The target is the regulatory protein RecX from Pseudomonadaceae.

Target sequence: MSAVLDTPVAIRRTAMDLLARREHGRVELTRKLRQRGASDELIEPELDRLAEEGLLSEARYLESFIRYRSGSGYGPARIREELGQRGLARADIEQALRESEVDWAERMRDVWQRKFAGQRPQDRAAVPSRPDFSLTGASPWI

Starting binder: SEEEAYIIIKAVNKFRSQYPYLKDPEKKEKIKKSIKSFLKEAGLSDEKVEELADKIIDLIEEGQEEEYGGNYDD

Modelled complex:
Amino acid sequence: MSAVLDTPVAIRRTAMDLLARREHGRVELTRKLRQRGASDELIEPELDRLAEEGLLSEARYLESFIRYRSGSGYGPARIREELGQRGLARADIEQALRESEVDWAERMRDVWQRKFAGQRPQDRAAVPSRPDFSLTGASPWI
Amino acid sequence: SEEEAYIIIKAVNKFRSQYPYLKDPEKKEKIKKSIKSFLKEAGLSDEKVEELADKIIDLIEEGQEEEYGGNYDD
Repeated sequence: MSAVLDTPVAIRRTAMDLLARREHGRVELTRKLRQRGASDELIEPELDRLAEEGLLSEARYLESFIRYRSGSGYGPARIREELGQRGLARADIEQALRESEVDWAERMRDVWQRKFAGQRPQDRAAVPSRPDFSLTGASPWI
Repeated sequence: SEEEAYIIIKAVNKFRSQYPYLKDPEKKEKIKKSIKSFLKEAGLSDEKVEELADKIIDLIEEGQEEEYGGNYDD
């Protein structure tokens, strides 16, 4: 049985404890506070205040998420989809992807090489010299 | 206190990127000293600096597990 968060002070402190553990998007943080019994009427002003203070930052969350997912082998199309599902605005997602230092072309070549690592070039005569991304349906640029 | 919570969040945000190095005990101690210096510069007493430095390392380690969990895939 969760305690009910029915005061601004309790909501703010709970939100700060969550943010101390890791970055959050606003939608996710709102959901966690609701699960602990807070009402939207009390949540929204406190999250606005935390955002104004820089303790809640969707920009930092986006950067952190992209870094971890790209390091786990996810491409930008999958990352874009997952961040959208987490309630991040498309414009913010696209800006964070542009600002990331991830070399997506290099990441795609690494994935390609691993898929064909057991094949010699002579044995790959029927394999295209470069991938046709339109046939895979996975274009990181769309 | 709220002031302490604020300083903790600032410290975690500053040092979170060093998570991979926390697995090496020598590097973990070096990072812990850097965290203590940050806390001292924020004006905390020596007792609080010692207490919170351990807490901050624990928070970084726990938060990294959440980032790598499968919750984002569900």

All the structures here, and every effect on binding, are computed predictions rather than laboratory measurements.

The first mutant changes the binder's leucine 59 to lysine. Leu59 sits in the third helix and rests against the target's Arg21. The modelled interface deteriorates, so the starting design remains the running best. The mutant cannot be placed on the target with confidence, which leaves its contacts unknown. Leucine probably suits the nonpolar stem of the arginine, whereas lysine puts one positive charge beside another.

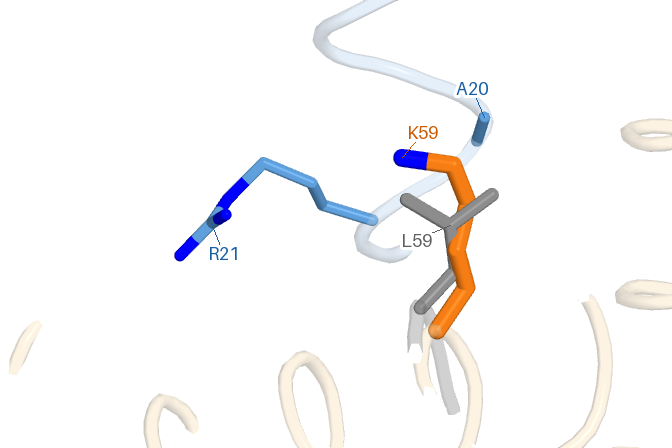
Leucine 59 to lysine beside the target's Ala20 and Arg21, with the old side chain in gray, the new one in orange and target residues in blue. Here and below, any dashes link polar atoms that lie close in one sampled model; only those that persist from model to model count as bonds in the text.

Next comes glutamate 2 to tyrosine, at the start of the binder's first helix. Glu2 lies against the target's Arg12 and Met16 and forms a salt bridge with that arginine. This mutant ranks lower and is dropped. Its position on the target is uncertain, but a neutral ring cannot replace the charge pairing, which may be what holds this end of the helix down.

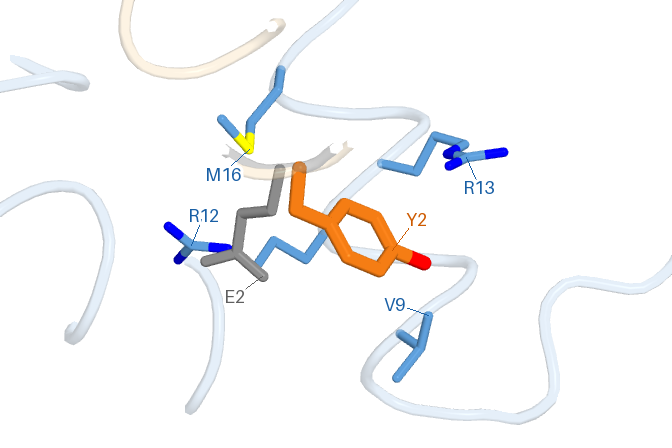
Glutamate 2 to tyrosine, with the target's Val9, Arg12, Arg13 and Met16.

One residue earlier, serine 1 to tyrosine enlarges the binder's very tip, which only grazes the target's Arg13. The design ranks lower. No dependable binding arrangement emerges, and so faint an original contact does little to explain the loss.

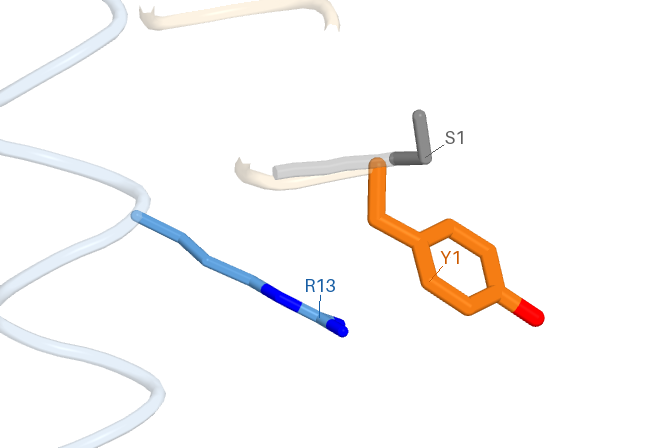
Serine 1 to tyrosine near the target's Arg13.

Asparagine 13 to glutamate adds a charge to the binder's first helix, where Asn13 lightly brushes the target's Glu23 and Arg60. The modelled interface deteriorates sharply, and the prediction no longer settles on a pose. A glutamate could in principle pair with Arg60, but repulsion from Glu23 may outweigh that. A neutral side chain seems more comfortable between these opposite charges.

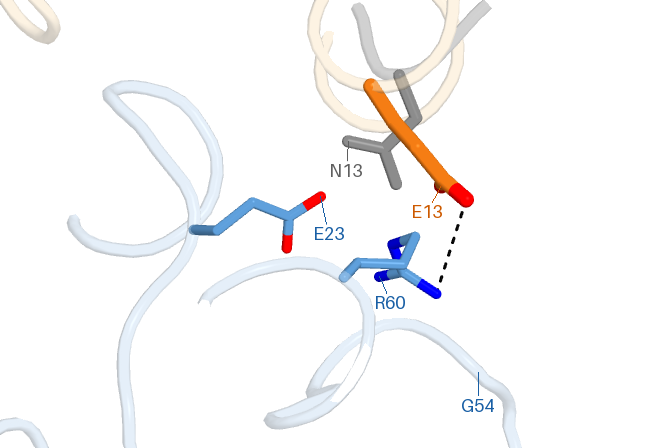
Asparagine 13 to glutamate among the target's Glu23, Gly54 and Arg60.

Leucine 59 to tyrosine returns to the binder residue that leans on the target's Arg21. The mutant ranks below the running best and has no trustworthy placement. Charge repulsion cannot be the cause with tyrosine, so the size and shape of leucine probably matter too.

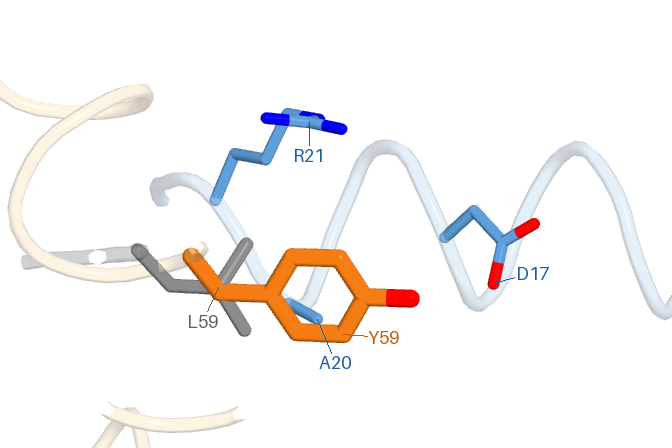
Leucine 59 to tyrosine, with the target's Asp17, Ala20 and Arg21.

Glutamate 62 to aspartate shortens a side chain in the binder's third helix that makes a salt bridge with the target's Arg21. The ranking hardly moves, and the starting design stays. Asp62 keeps the charge but finds no lasting contact, presumably for lack of reach, and the binder's Tyr72 loses its hydrogen bond to the target's Arg22. The bridge looks dispensable, perhaps because the binder's Glu66 also pairs with Arg21.

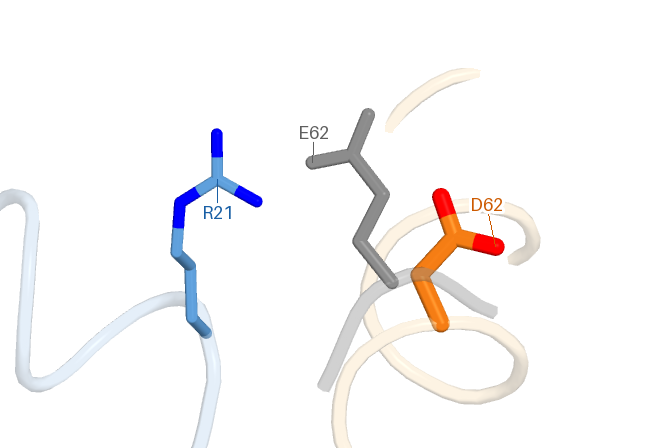
Glutamate 62 to aspartate opposite the target's Arg21.

Back in the binder's first helix, alanine 5 to valine adds bulk where Ala5 just reaches the target's Arg13 and Met16. The modelled interface deteriorates, and the pose becomes unreliable. There may be too little room between the chains for a branched side chain, and valine also favors a helix less than alanine does.

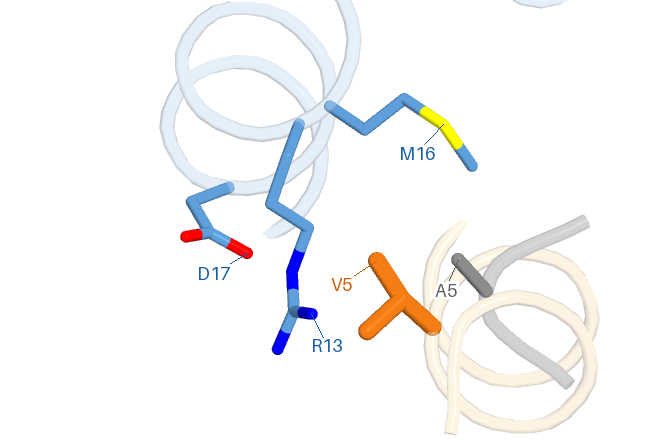
Alanine 5 to valine, with the target's Arg13, Met16 and Asp17.

Glutamate 62 to methionine removes the charge with which this binder residue pairs with the target's Arg21. The mutant ranks about level with the running best and is not kept. Met62 only skims the arginine, and nearby contacts shuffle. The binder's Tyr68 gains packing on the target's Phe65 and a backbone hydrogen bond to Arg69. Meanwhile the binder's Glu67 leaves the target's Tyr68, and Tyr72 lets go of the target's Arg22 hydrogen bond and of Phe65. These shifts may cancel out, and again the salt bridge appears optional.

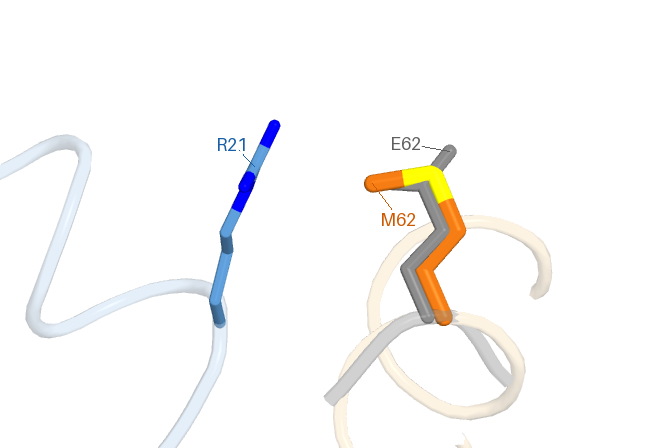
Glutamate 62 to methionine next to the target's Arg21.

Tyrosine 72 to phenylalanine takes a hydroxyl from the binder's tail loop. Tyr72 hydrogen bonds to the target's Arg22 and Tyr61, packs against both as well as Phe65, Arg69 and Arg86, and makes a backbone hydrogen bond to Arg86. The modelled interface holds steady, leaving the running best unchanged. Phe72 lies against the target's Phe65, Tyr68 and Arg69 with none of those hydrogen bonds. The tail can apparently rest in more than one way, so its long contact list probably overstates its importance.

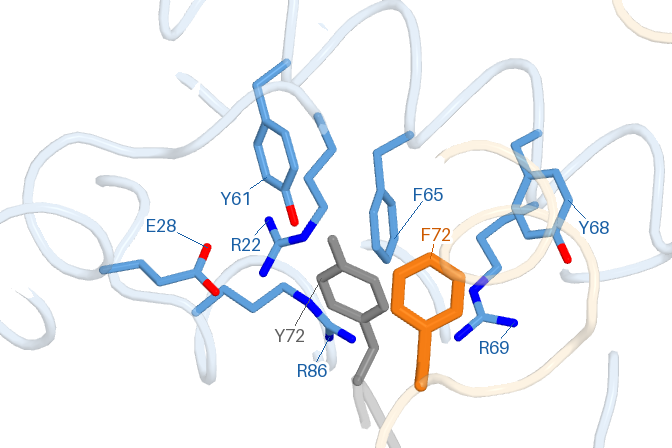
Tyrosine 72 to phenylalanine, with the target's Arg22, Tyr61, Phe65, Tyr68, Arg69 and Arg86.

Lysine 10 to phenylalanine alters a residue in the binder's first helix that lies along the target's Leu55. The design ranks far lower, with no convincing pose. A ring might seem a natural partner for leucine, but the target's acidic Glu53 is also close. Lysine can offer a flexible nonpolar stem to one and a positive tip to the other, which phenylalanine cannot.

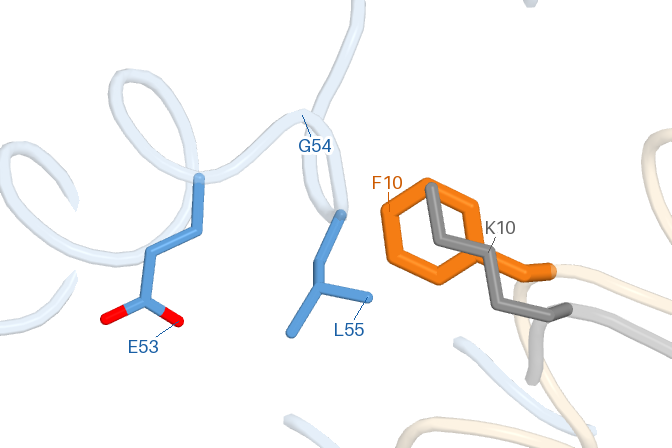
Lysine 10 to phenylalanine by the target's Glu53, Gly54 and Leu55.

A helical turn away, the binder's Tyr6 also rests on the target's Leu55, and the next mutation is tyrosine 6 to tryptophan. The modelled interface deteriorates badly. The mutant's contacts cannot be read with confidence, but the wider double ring may simply not fit where tyrosine does.

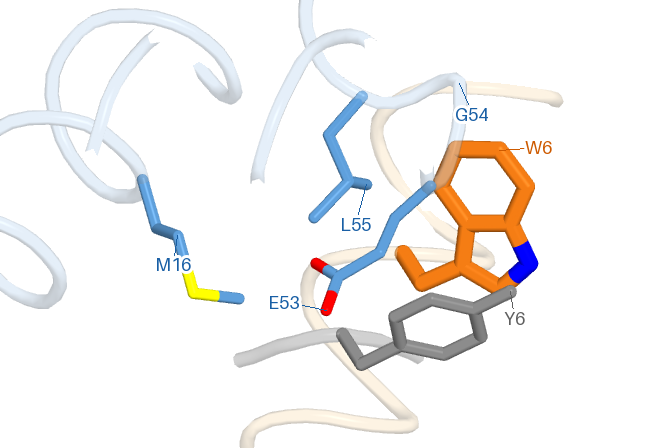
Tyrosine 6 to tryptophan, with the target's Met16, Glu53, Gly54 and Leu55.

Glycine 63 to tyrosine introduces a side chain in the binder's third helix, at a spot in marginal contact with the target's Arg21. This mutant falls far down the ranking and lacks a reliable placement. Glycine may let the helix pass close to the target, in which case a large ring would push the chains apart.

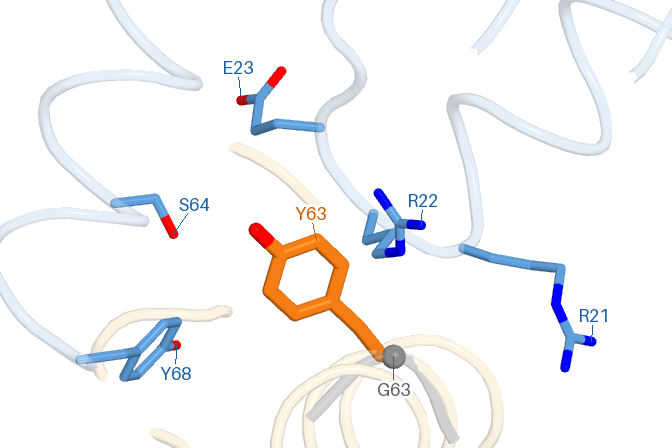
Glycine 63 to tyrosine, laid onto the earlier design's pose, with the target's Arg21, Arg22, Glu23, Ser64 and Tyr68.

Lysine 10 to methionine tests another partner for the target's Leu55, against which the binder's lysine packs. It ranks lower, though by less than phenylalanine, and its pose is also uncertain. Methionine keeps the long, flexible shape but not the charged amine. Together, these substitutions suggest that the amine matters and that rigid bulk adds a further cost.

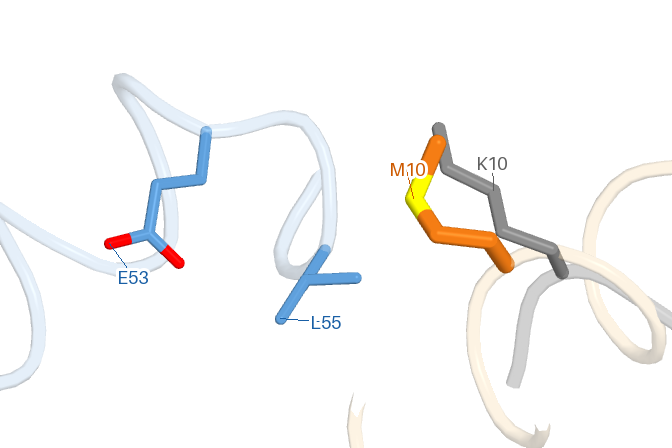
Lysine 10 to methionine near the target's Glu53 and Leu55.

In the binder's tail, asparagine 71 to methionine replaces a residue with no consistent target contact. The ranking is essentially unchanged, so the mutation is not carried forward. Met71 packs against the target's Tyr61 and makes a backbone hydrogen bond to Arg22, while the binder's Tyr72 gives up its own hydrogen bond to that arginine. The tail seems merely to trade one hold for another.

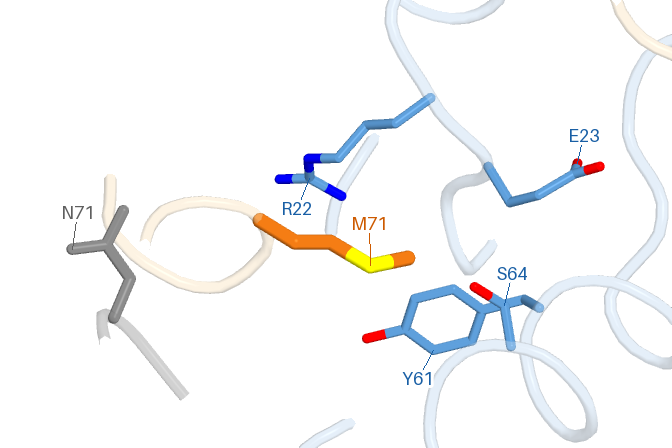
Asparagine 71 to methionine, with the old binder laid onto the new pose, beside the target's Arg22, Glu23, Tyr61 and Ser64.

Leucine 59 to glutamine puts a polar group of similar size where the binder meets the target's Arg21. The modelled interface deteriorates steeply, and no pose is credible. With lysine, tyrosine and glutamine all ranking lower, the position probably needs a compact nonpolar side chain, whether to meet the arginine or to support the binder's own fold. The contacts do not explain why glutamine fares worst.

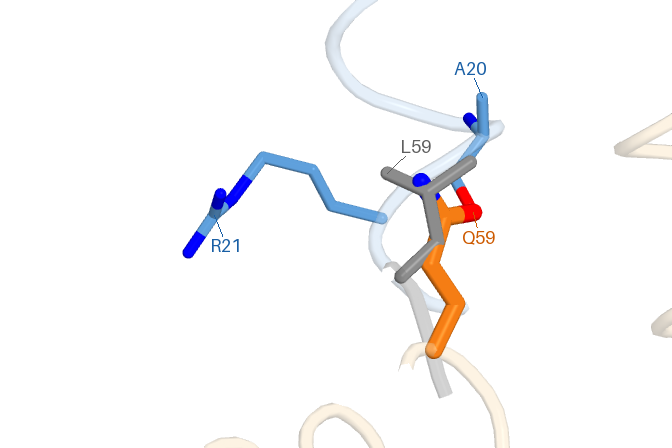
Leucine 59 to glutamine, with the target's Ala20 and Arg21.

Isoleucine 9 to tryptophan changes the middle of the binder's first helix, where Ile9 nestles against the target's Met16, Leu19, Ala20 and Leu55. The mutant ranks much lower and cannot be docked with any certainty. Tryptophan is hydrophobic like this patch, so the likely problem is size: a large ring could keep the rest of the helix from lying flat.

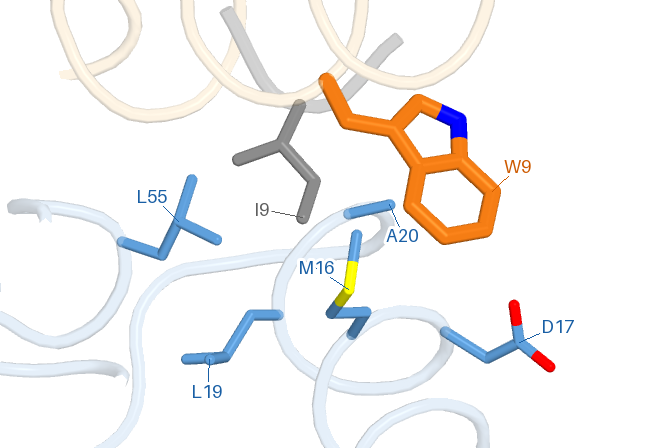
Isoleucine 9 to tryptophan among the target's Met16, Asp17, Leu19, Ala20 and Leu55.

Glutamate 67 to methionine affects the end of the binder's third helix, where Glu67 lies against the target's Tyr68. The modelled interface improves, and this mutant becomes the running best. Met67 packs against the target's Arg22 instead, and the binder's Tyr72 loses its hydrogen bond to that residue. A flexible, uncharged side chain plausibly suits the arginine's stem and the aromatic residues around it, and it also removes a negative charge near the target's Glu23.

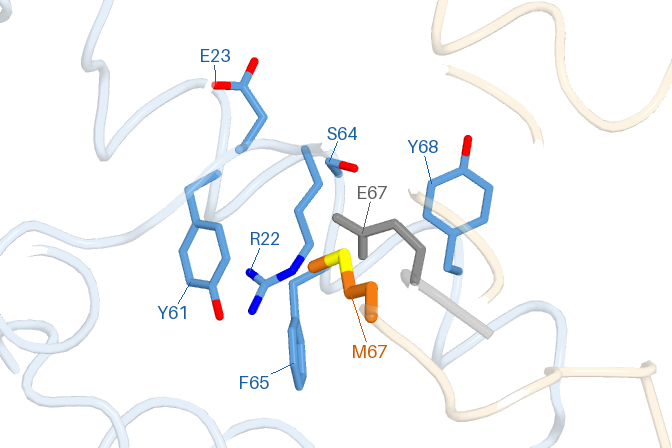
Glutamate 67 to methionine, with the target's Arg22, Glu23, Tyr61, Ser64, Phe65 and Tyr68.

With Met67 in place, isoleucine 9 to valine trims a carbon from a binder residue that now touches the target's Met16, Ala20 and Leu55. The mutant ranks far higher and takes over as the running best. Val9 keeps the same partners. Elsewhere, the binder's Val12 gains contact with the target's Ala20, and the binder's Tyr68 with the target's Phe65, while Glu2 packs less against the target's Arg12 but keeps the salt bridge. The smaller side chain may let the helix sit more snugly, which would also fit the result with tryptophan.

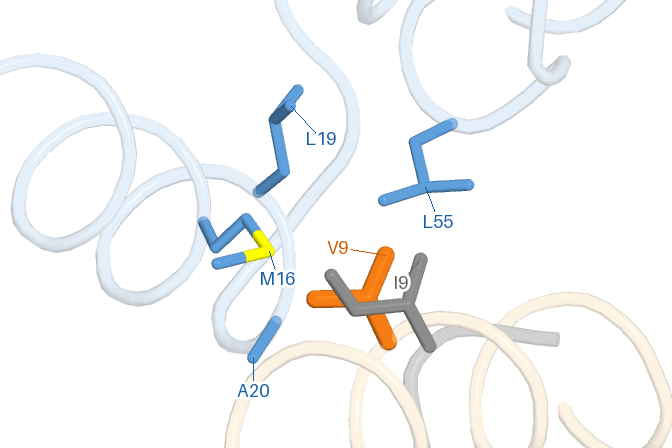
Isoleucine 9 to valine against the target's Met16, Leu19, Ala20 and Leu55.

The best design overall carries glutamate 67 to methionine and isoleucine 9 to valine. It ranks far above the start, and its interface is predicted with confidence.

Final binder: SEEEAYIIVKAVNKFRSQYPYLKDPEKKEKIKKSIKSFLKEAGLSDEKVEELADKIIDLIEEGQEEMYGGNYDD

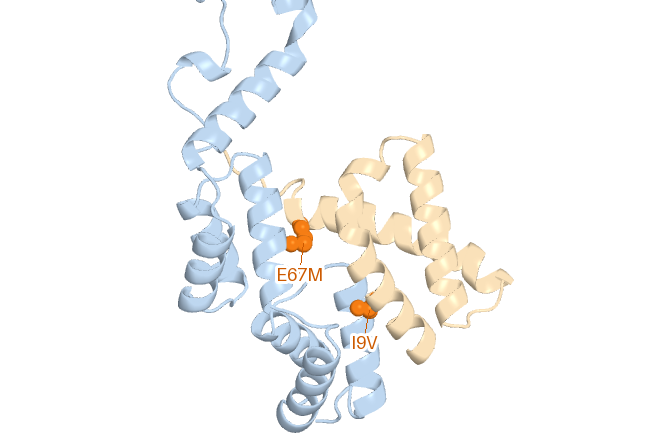
The final complex, with the target in pale blue, the binder in pale orange and the changed side chains as orange spheres.

For this target, the predictions favor a first helix that fits closely over the nonpolar patch of Met16, Ala20 and Leu55. That means a small branched side chain at binder position 9, with valine preferred to isoleucine, and Ala5, Tyr6 and Val12 around it. Polar binder residues line the edges: Glu2 pairs with the target's Arg12, Arg16 pairs with Glu23, neutral Asn13 meets Arg60, and Lys10 covers Leu55 while hydrogen bonding to the backbone of Glu53.

On the third helix, the predictions favor leucine at 59, glycine at 63 and methionine at 67, which in the final model lies against the target's Arg22, Tyr61 and Phe65. The binder's Glu66 bridges to the target's Arg21 and Arg22, and its Tyr68 packs on the target's Phe65, Tyr68 and Arg69, though neither was varied. Positions 62, 71 and 72 tolerate the changes tried without gaining from them.

What the predictions disfavor is added bulk at binder positions 1, 5, 6, 9 and 63, loss of the charge at 2 or 10, an acid at 13, and polar or aromatic replacements at 59.